Sequence variants of a nanobody against a MazG domain protein

The target was the bacterial NTP pyrophosphohydrolase MazG putative catalytic core domain-containing protein.

Target sequence: MKRKEMEAIKFEEYLEVCYEDIKPYLLKELHDLRNRLIALPENSGDEKVMMLFEEVVKKINEIDQNKSIESRIDTEEREGLCDVLYALGNIVGLDAQTEYIDNWRTW

Starting nanobody, numbered sequentially along the chain: QWQLVESGGGLVQAGGSLRLSCTASGFTVSSYIMGWYRQTAGNEREWVAFIFHKGIILYADSVKGRFTISRDNAKNTVYLQMNSLKPEDTAVYYCAAIGSRNGSGSWGQGTPVTVSS

Predicted structure:
Amino acid sequence: MKRKEMEAIKFEEYLEVCYEDIKPYLLKELHDLRNRLIALPENSGDEKVMMLFEEVVKKINEIDQNKSIESRIDTEEREGLCDVLYALGNIVGLDAQTEYIDNWRTW
Amino acid sequence: QWQLVESGGGLVQAGGSLRLSCTASGFTVSSYIMGWYRQTAGNEREWVAFIFHKGIILYADSVKGRFTISRDNAKNTVYLQMNSLKPEDTAVYYCAAIGSRNGSGSWGQGTPVTVSS
Repeated sequence: MKRKEMEAIKFEEYLEVCYEDIKPYLLKELHDLRNRLIALPENSGDEKVMMLFEEVVKKINEIDQNKSIESRIDTEEREGLCDVLYALGNIVGLDAQTEYIDNWRTW
Repeated sequence: QWQLVESGGGLVQAGGSLRLSCTASGFTVSSYIMGWYRQTAGNEREWVAFIFHKGIILYADSVKGRFTISRDNAKNTVYLQMNSLKPEDTAVYYCAAIGSRNGSGSWGQGTPVTVSS
């Protein structure tokens, strides 16, 4: 499902100023989301796609609250994460105007 | 207080060009994902283009290669350069800001574009 378009997004470029203690956790969640989206059948409903995004945003919430990680998500990470998440969602047909990422995130 | 104002629409012959502008007040366009939608009578609004915080730019397949979105932070304005216009591009064009509010301040009033054959 839209593999070429999703693979064109280089996640690391959007987390350049991210601290090294938190960055691997965030990158893992983004890669996992993209892999799960690529694996979805073309006729999967928006509900299934939305569930995958909600799960990833909720996992990122947990990363930001993880006391074993010293760094936190701030403006630069938030902008980069939202850019990537809304870009992936837009590629797979979700409507960013509903602001679904913003509704779920705590960061 | 948050406002988006679209301008630059009009009547143009097929093959022609128009540049749409979207000027924001009450917020900074660089702080949001900015985009363009369009709507024809009796249909839902159709996404056209987004420009993201850190430089991702996405276009709908129907406009790729013909439309260019850009942002001028000094003027707090987002542009849509529309080239090689076709009759099917006829619509009211709306500017949008993603992440700005719960919807009410995230649309402008629209600017009509008519492309005659």

All structures and outcomes here are computed predictions, not laboratory measurements.

The first variant made the mutation F52V in CDR2 of the starting nanobody, the initial template. F52 had rested against target D83, Y86 and A87. Predicted affinity fell sharply, and the nanobody could not be placed reliably on the target. Valine was probably too short to cover the stretch of helix spanned by the aromatic ring.

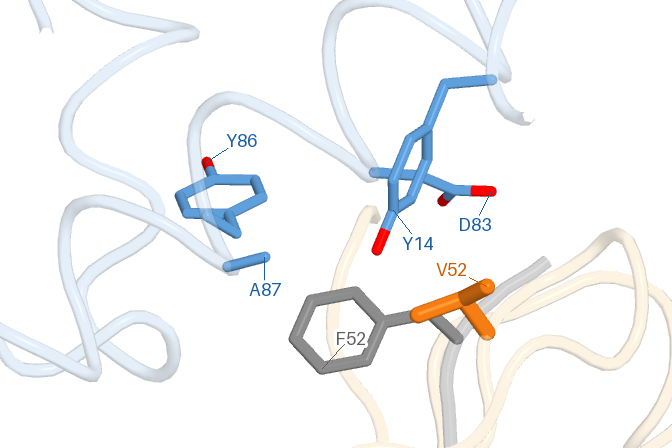
F52V near target Y14, D83, Y86 and A87, with the old side chain gray, the new one orange and target residues blue. Here and below, any dashes link polar atoms that lie close in one sampled model; the discussion ignores those that don't recur across predictions.

I98Y changed a CDR3 isoleucine that lay against target Y86, A96 and Q97. This variant came out far behind in the prediction, with no dependable binding geometry. Tyrosine may have been too bulky for the space.

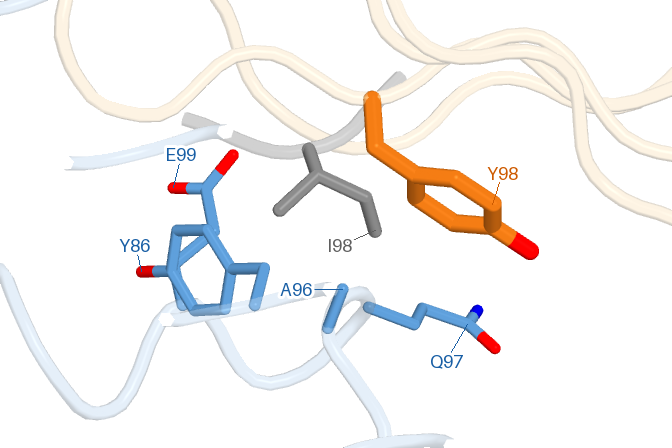
I98Y with target Y86, A96, Q97 and E99.

I33F/F50T/F52K altered three hydrophobic residues: I33 in CDR1 touched target Y86, F50 in CDR2 touched target N90 and A96, and F52 covered the helix around target A87. Predicted affinity decreased greatly, and no clear complex emerged. Losing two aromatic rings from CDR2 was a plausible cause, though the three effects could not be separated.

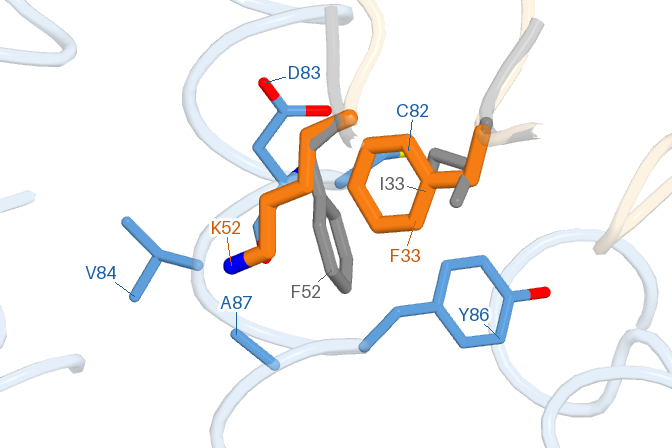
I33F and F52K, overlaid on the template's pose, with target C82, D83, V84, Y86 and A87.

K54F replaced a CDR2 lysine that contacted target Y14, E79 and G80, formed a salt bridge with target E76 and made a backbone hydrogen bond to target D83. The mutation was predicted to diminish binding severely. The phenylalanine only grazed target Y14 and E76, the nanobody shifted, and its S100 lost a backbone hydrogen bond to target E99. A rigid ring may have fitted poorly where a flexible chain had been.

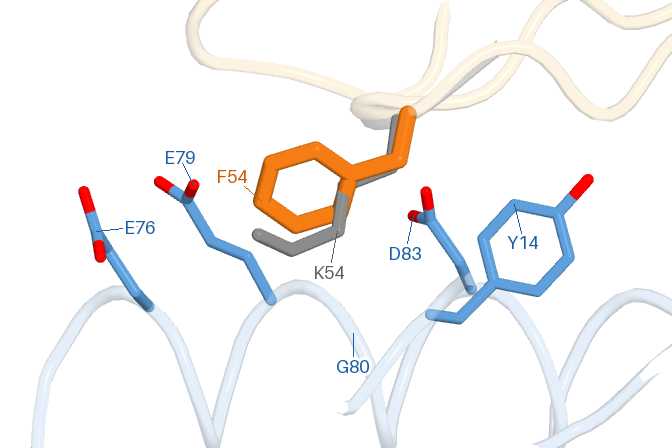
K54F with target Y14, E76, E79, G80 and D83.

I98K put a charged residue in place of the isoleucine beside target Y86, A96 and Q97. Predicted affinity fell steeply, leaving the binding mode uncertain. Together with I98Y, this suggested that the site suited a compact, nonpolar side chain.

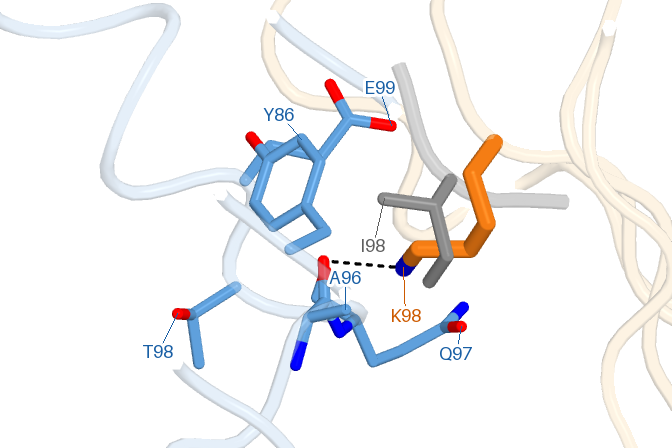
I98K with target Y86, A96, Q97, T98 and E99.

H53N changed a CDR2 histidine that leaned on target E79 and D83 and held the latter through backbone and side-chain hydrogen bonds. The variant finished well behind the template in the prediction. Asparagine made no lasting contact and the nanobody moved, separating its I98 from target Y86 and A96 and its S100 from target E99. The histidine thus appeared to help anchor the whole interface.

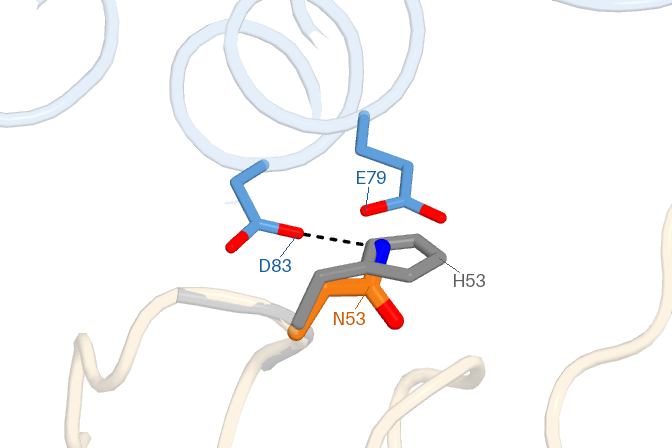
H53N with target E79 and D83.

H53Q/I56L/I98N changed that histidine and I98 along with I56, a CDR2 residue touching target Y14, D83 and A87. Predicted affinity decreased markedly, and there was no trustworthy structure to inspect. Positions 53 and 98 had each been sensitive alone, so the result said little about the conservative change at 56.

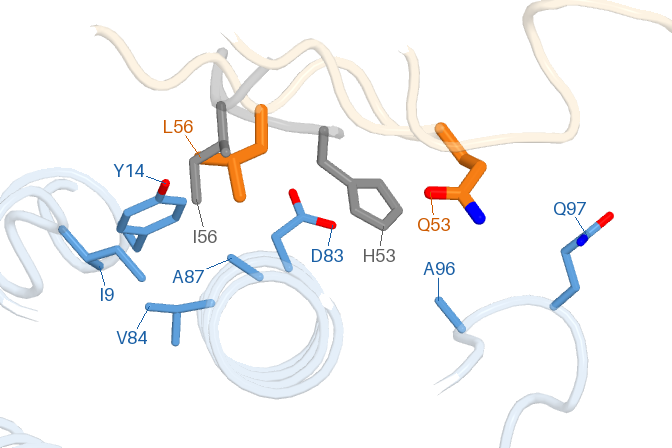
H53Q and I56L with target residues including I9, Y14, D83 and A87.

A96T altered the nanobody's own A96, a CDR3 residue with no stable target contact. Predicted affinity rose, and the variant became the template. The threonine formed a hydrogen bond with target Q97, so its hydroxyl probably helped by reaching a polar partner while adding little bulk.

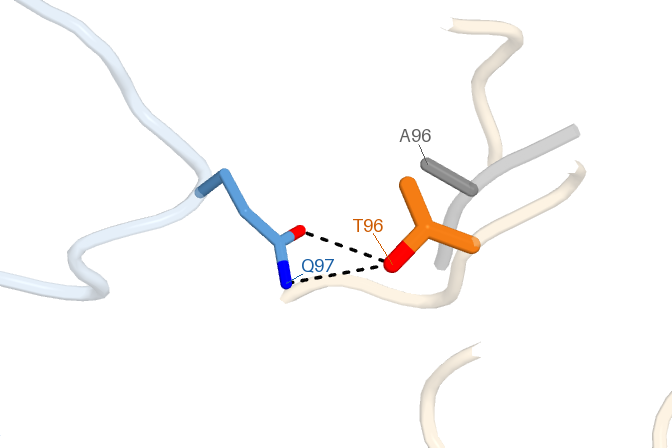
Nanobody mutation A96T with target Q97.

N102Y replaced a CDR3 asparagine that only brushed target E99. Predicted affinity was essentially unchanged, and the template was kept. The tyrosine found no consistent partner, suggesting that this position lay outside the useful binding surface.

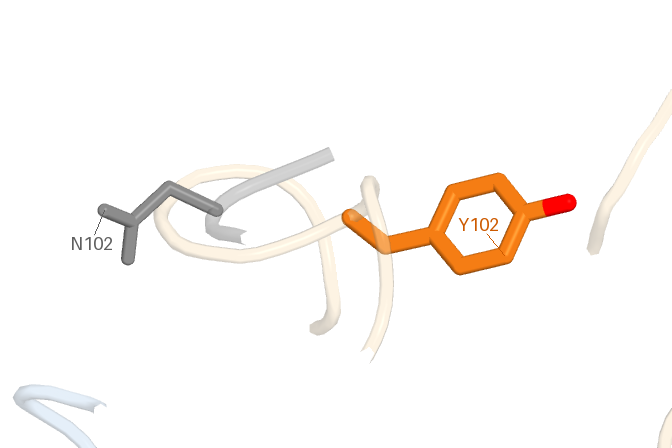
N102Y, with the template overlaid on the variant's pose and no target residue close enough to draw.

S31G/K54A/R101Q touched all three CDRs. S31 had grazed target E79, K54 carried the salt bridge to target E76, and R101 made a backbone hydrogen bond to target E99 while sitting near the positive charge of target R105. The variant came out ahead in the prediction, and all three mutations joined the template.

G31 and Q101 had no persistent contacts, and A54 only skimmed target D83. Elsewhere, nanobody I33 traded target Y86 for D83, F52 traded target Y86 for Y14, Y37 settled against target D95, and I56 left target A87. Relief of charge repulsion may have contributed, but no mutation could be credited from this variant alone. The salt bridge was apparently dispensable, which pointed to bulk as the trouble with K54F.

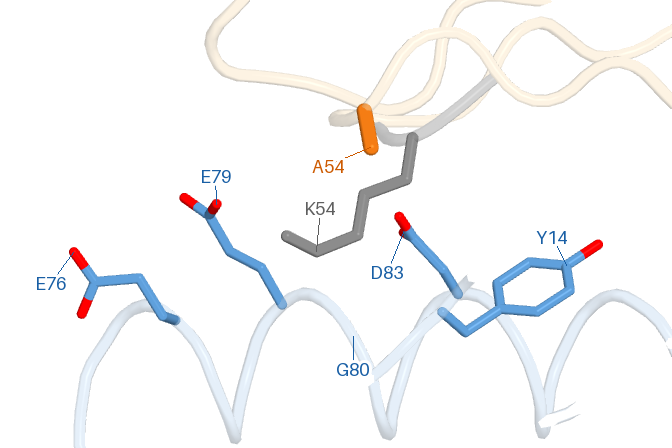
K54A with target Y14, E76, E79, G80 and D83.

Q101R restored arginine alone, where glutamine had made no regular contact. Predicted affinity decreased, so Q101 stayed. Although nanobody I33 regained target Y86, the arginine lay against target R105. Bringing two positive charges together was the likely cost, which supported a role for R101Q in the preceding gain.

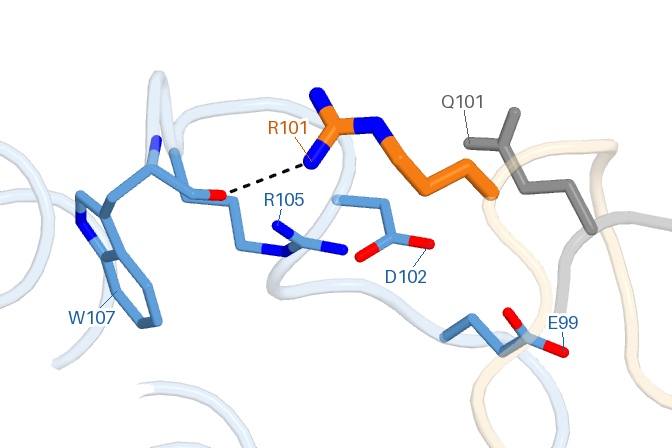
Q101R with target E99, D102, R105 and W107.

H53A/I98L/S106G replaced the histidine bonded to target D83, the isoleucine now touching target A96, Q97 and E99, and a CDR3 serine at the edge of target Q97. The combination was predicted to diminish binding greatly and gave no reliable arrangement of the two proteins. Removing the histidine could have been enough, so whether leucine was tolerated at 98 remained unclear.

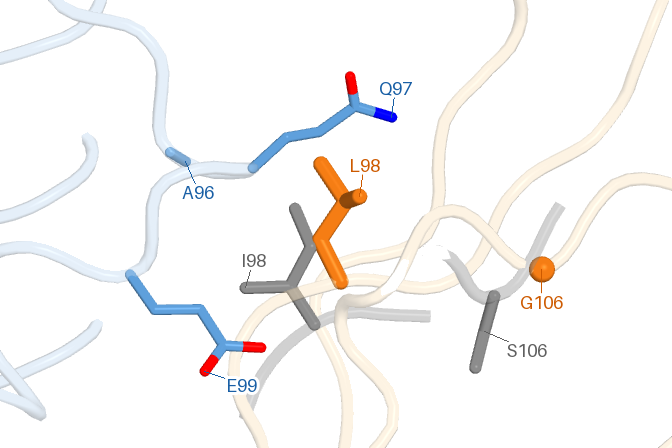
I98L and S106G with target A96, Q97 and E99.

T96A removed the nanobody hydroxyl that bonded to target Q97. Predicted affinity fell a long way, and T96 was retained. Alanine made only glancing contact with that glutamine. Framework residue Y37 also lost its hydrogen bond and packing with target D95, and nanobody L58 lost target I91. The threonine therefore seemed to steady contacts beyond its own.

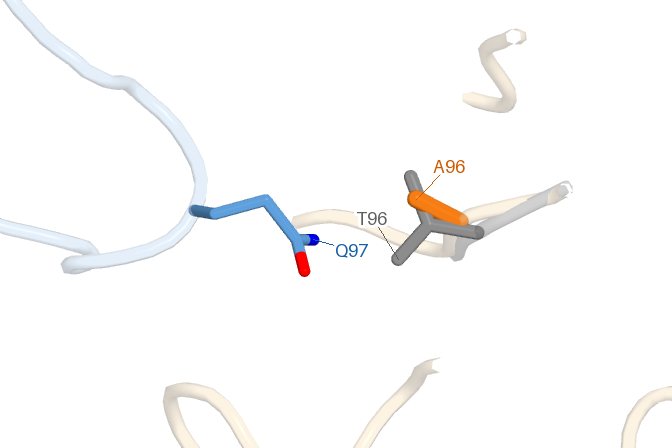
T96A with target Q97.

I57T changed a CDR2 residue that had no sustained contact with the target. The mutation was predicted to boost binding and was carried into the template. Threonine did not engage the target either, so the contacts did not explain the gain.

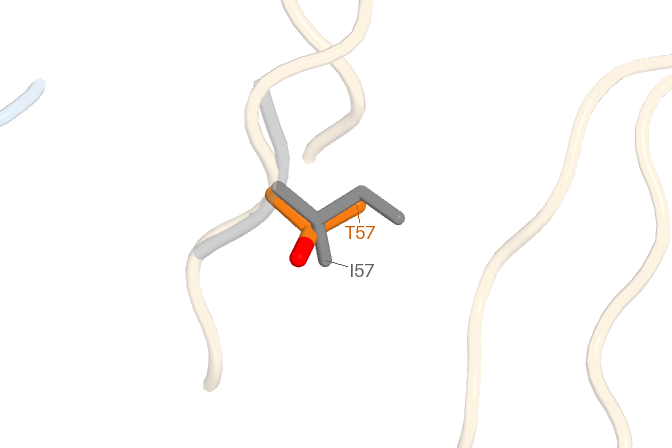
I57T, with no target residue close enough to draw.

H53R/S100A/Q101R changed the histidine on target E79 and D83, plus two CDR3 residues that lightly touched target E99 and R105, respectively. The variant came out about level in the prediction and was not adopted. R53 kept the packing and backbone hydrogen bond and formed a salt bridge with target D83, suggesting that arginine could stand in for histidine at this acidic patch. A100 still brushed target E99. This time R101 had no steady contact with target R105, which may have spared it the earlier penalty, though opposing effects could also have cancelled.

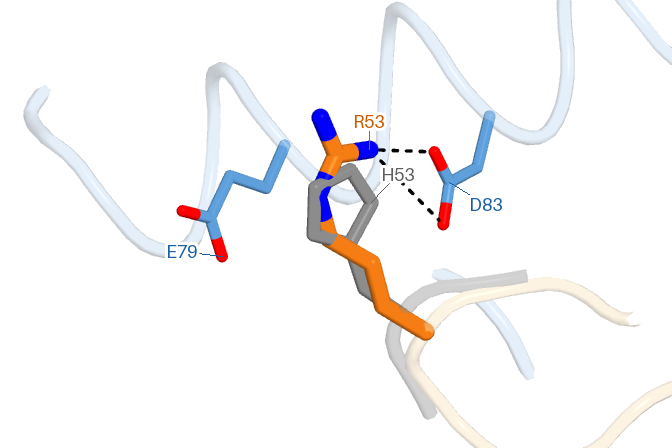
H53R with target E79 and D83.

F52S/I56V/I98F changed three packing residues: F52 on target Y14, D83 and A87, I56 on target E13 and Y14, and I98 on target A96, Q97 and E99. Predicted affinity decreased sharply, with no convincing placement of the nanobody. The individual effects were unresolved, but losing the ring at 52 and adding one at 98 echoed F52V and I98Y.

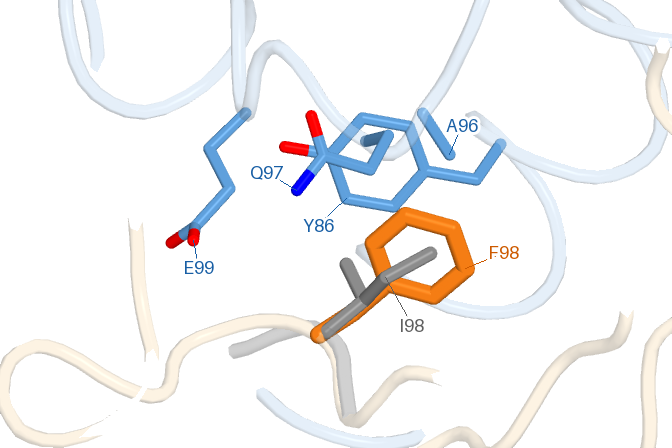
I98F, overlaid on the template's pose, with target Y86, A96, Q97 and E99.

The best design overall was S31G/K54A/I57T/A96T/R101Q, which came out far ahead of the starting nanobody in the prediction and had a confidently modelled interface.

Final sequence: QWQLVESGGGLVQAGGSLRLSCTASGFTVSGYIMGWYRQTAGNEREWVAFIFHAGITLYADSVKGRFTISRDNAKNTVYLQMNSLKPEDTAVYYCTAIGSQNGSGSWGQGTPVTVSS

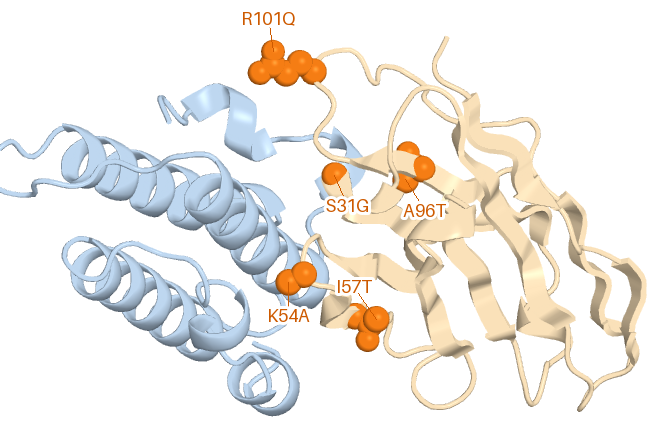
The final complex, with the target pale blue, the nanobody pale orange and side chains that differ from the start as orange spheres.

Against this target, the predictions favored a hydrophobic CDR2 face over the helices: an aromatic F52 on target Y14, D83 and A87, supported by F50, I56 and L58, although those three were never changed alone. Beside it, target E79 and D83 suited a residue at 53 that could both pack and donate hydrogen bonds, either histidine or possibly arginine. The target's D95 to E99 stretch was best met by a small hydroxyl-bearing threonine at nanobody position 96 and a compact isoleucine at 98, backed by framework Y37 and W107.

The predictions also favored neutral glutamine at 101 and, for unclear reasons, threonine at 57, while accepting alanine at 54. They argued against shrinking F52, placing asparagine at 53 or phenylalanine at 54, removing the hydroxyl at 96, putting a ring or positive charge at 98, and pressing a positive side chain against target R105.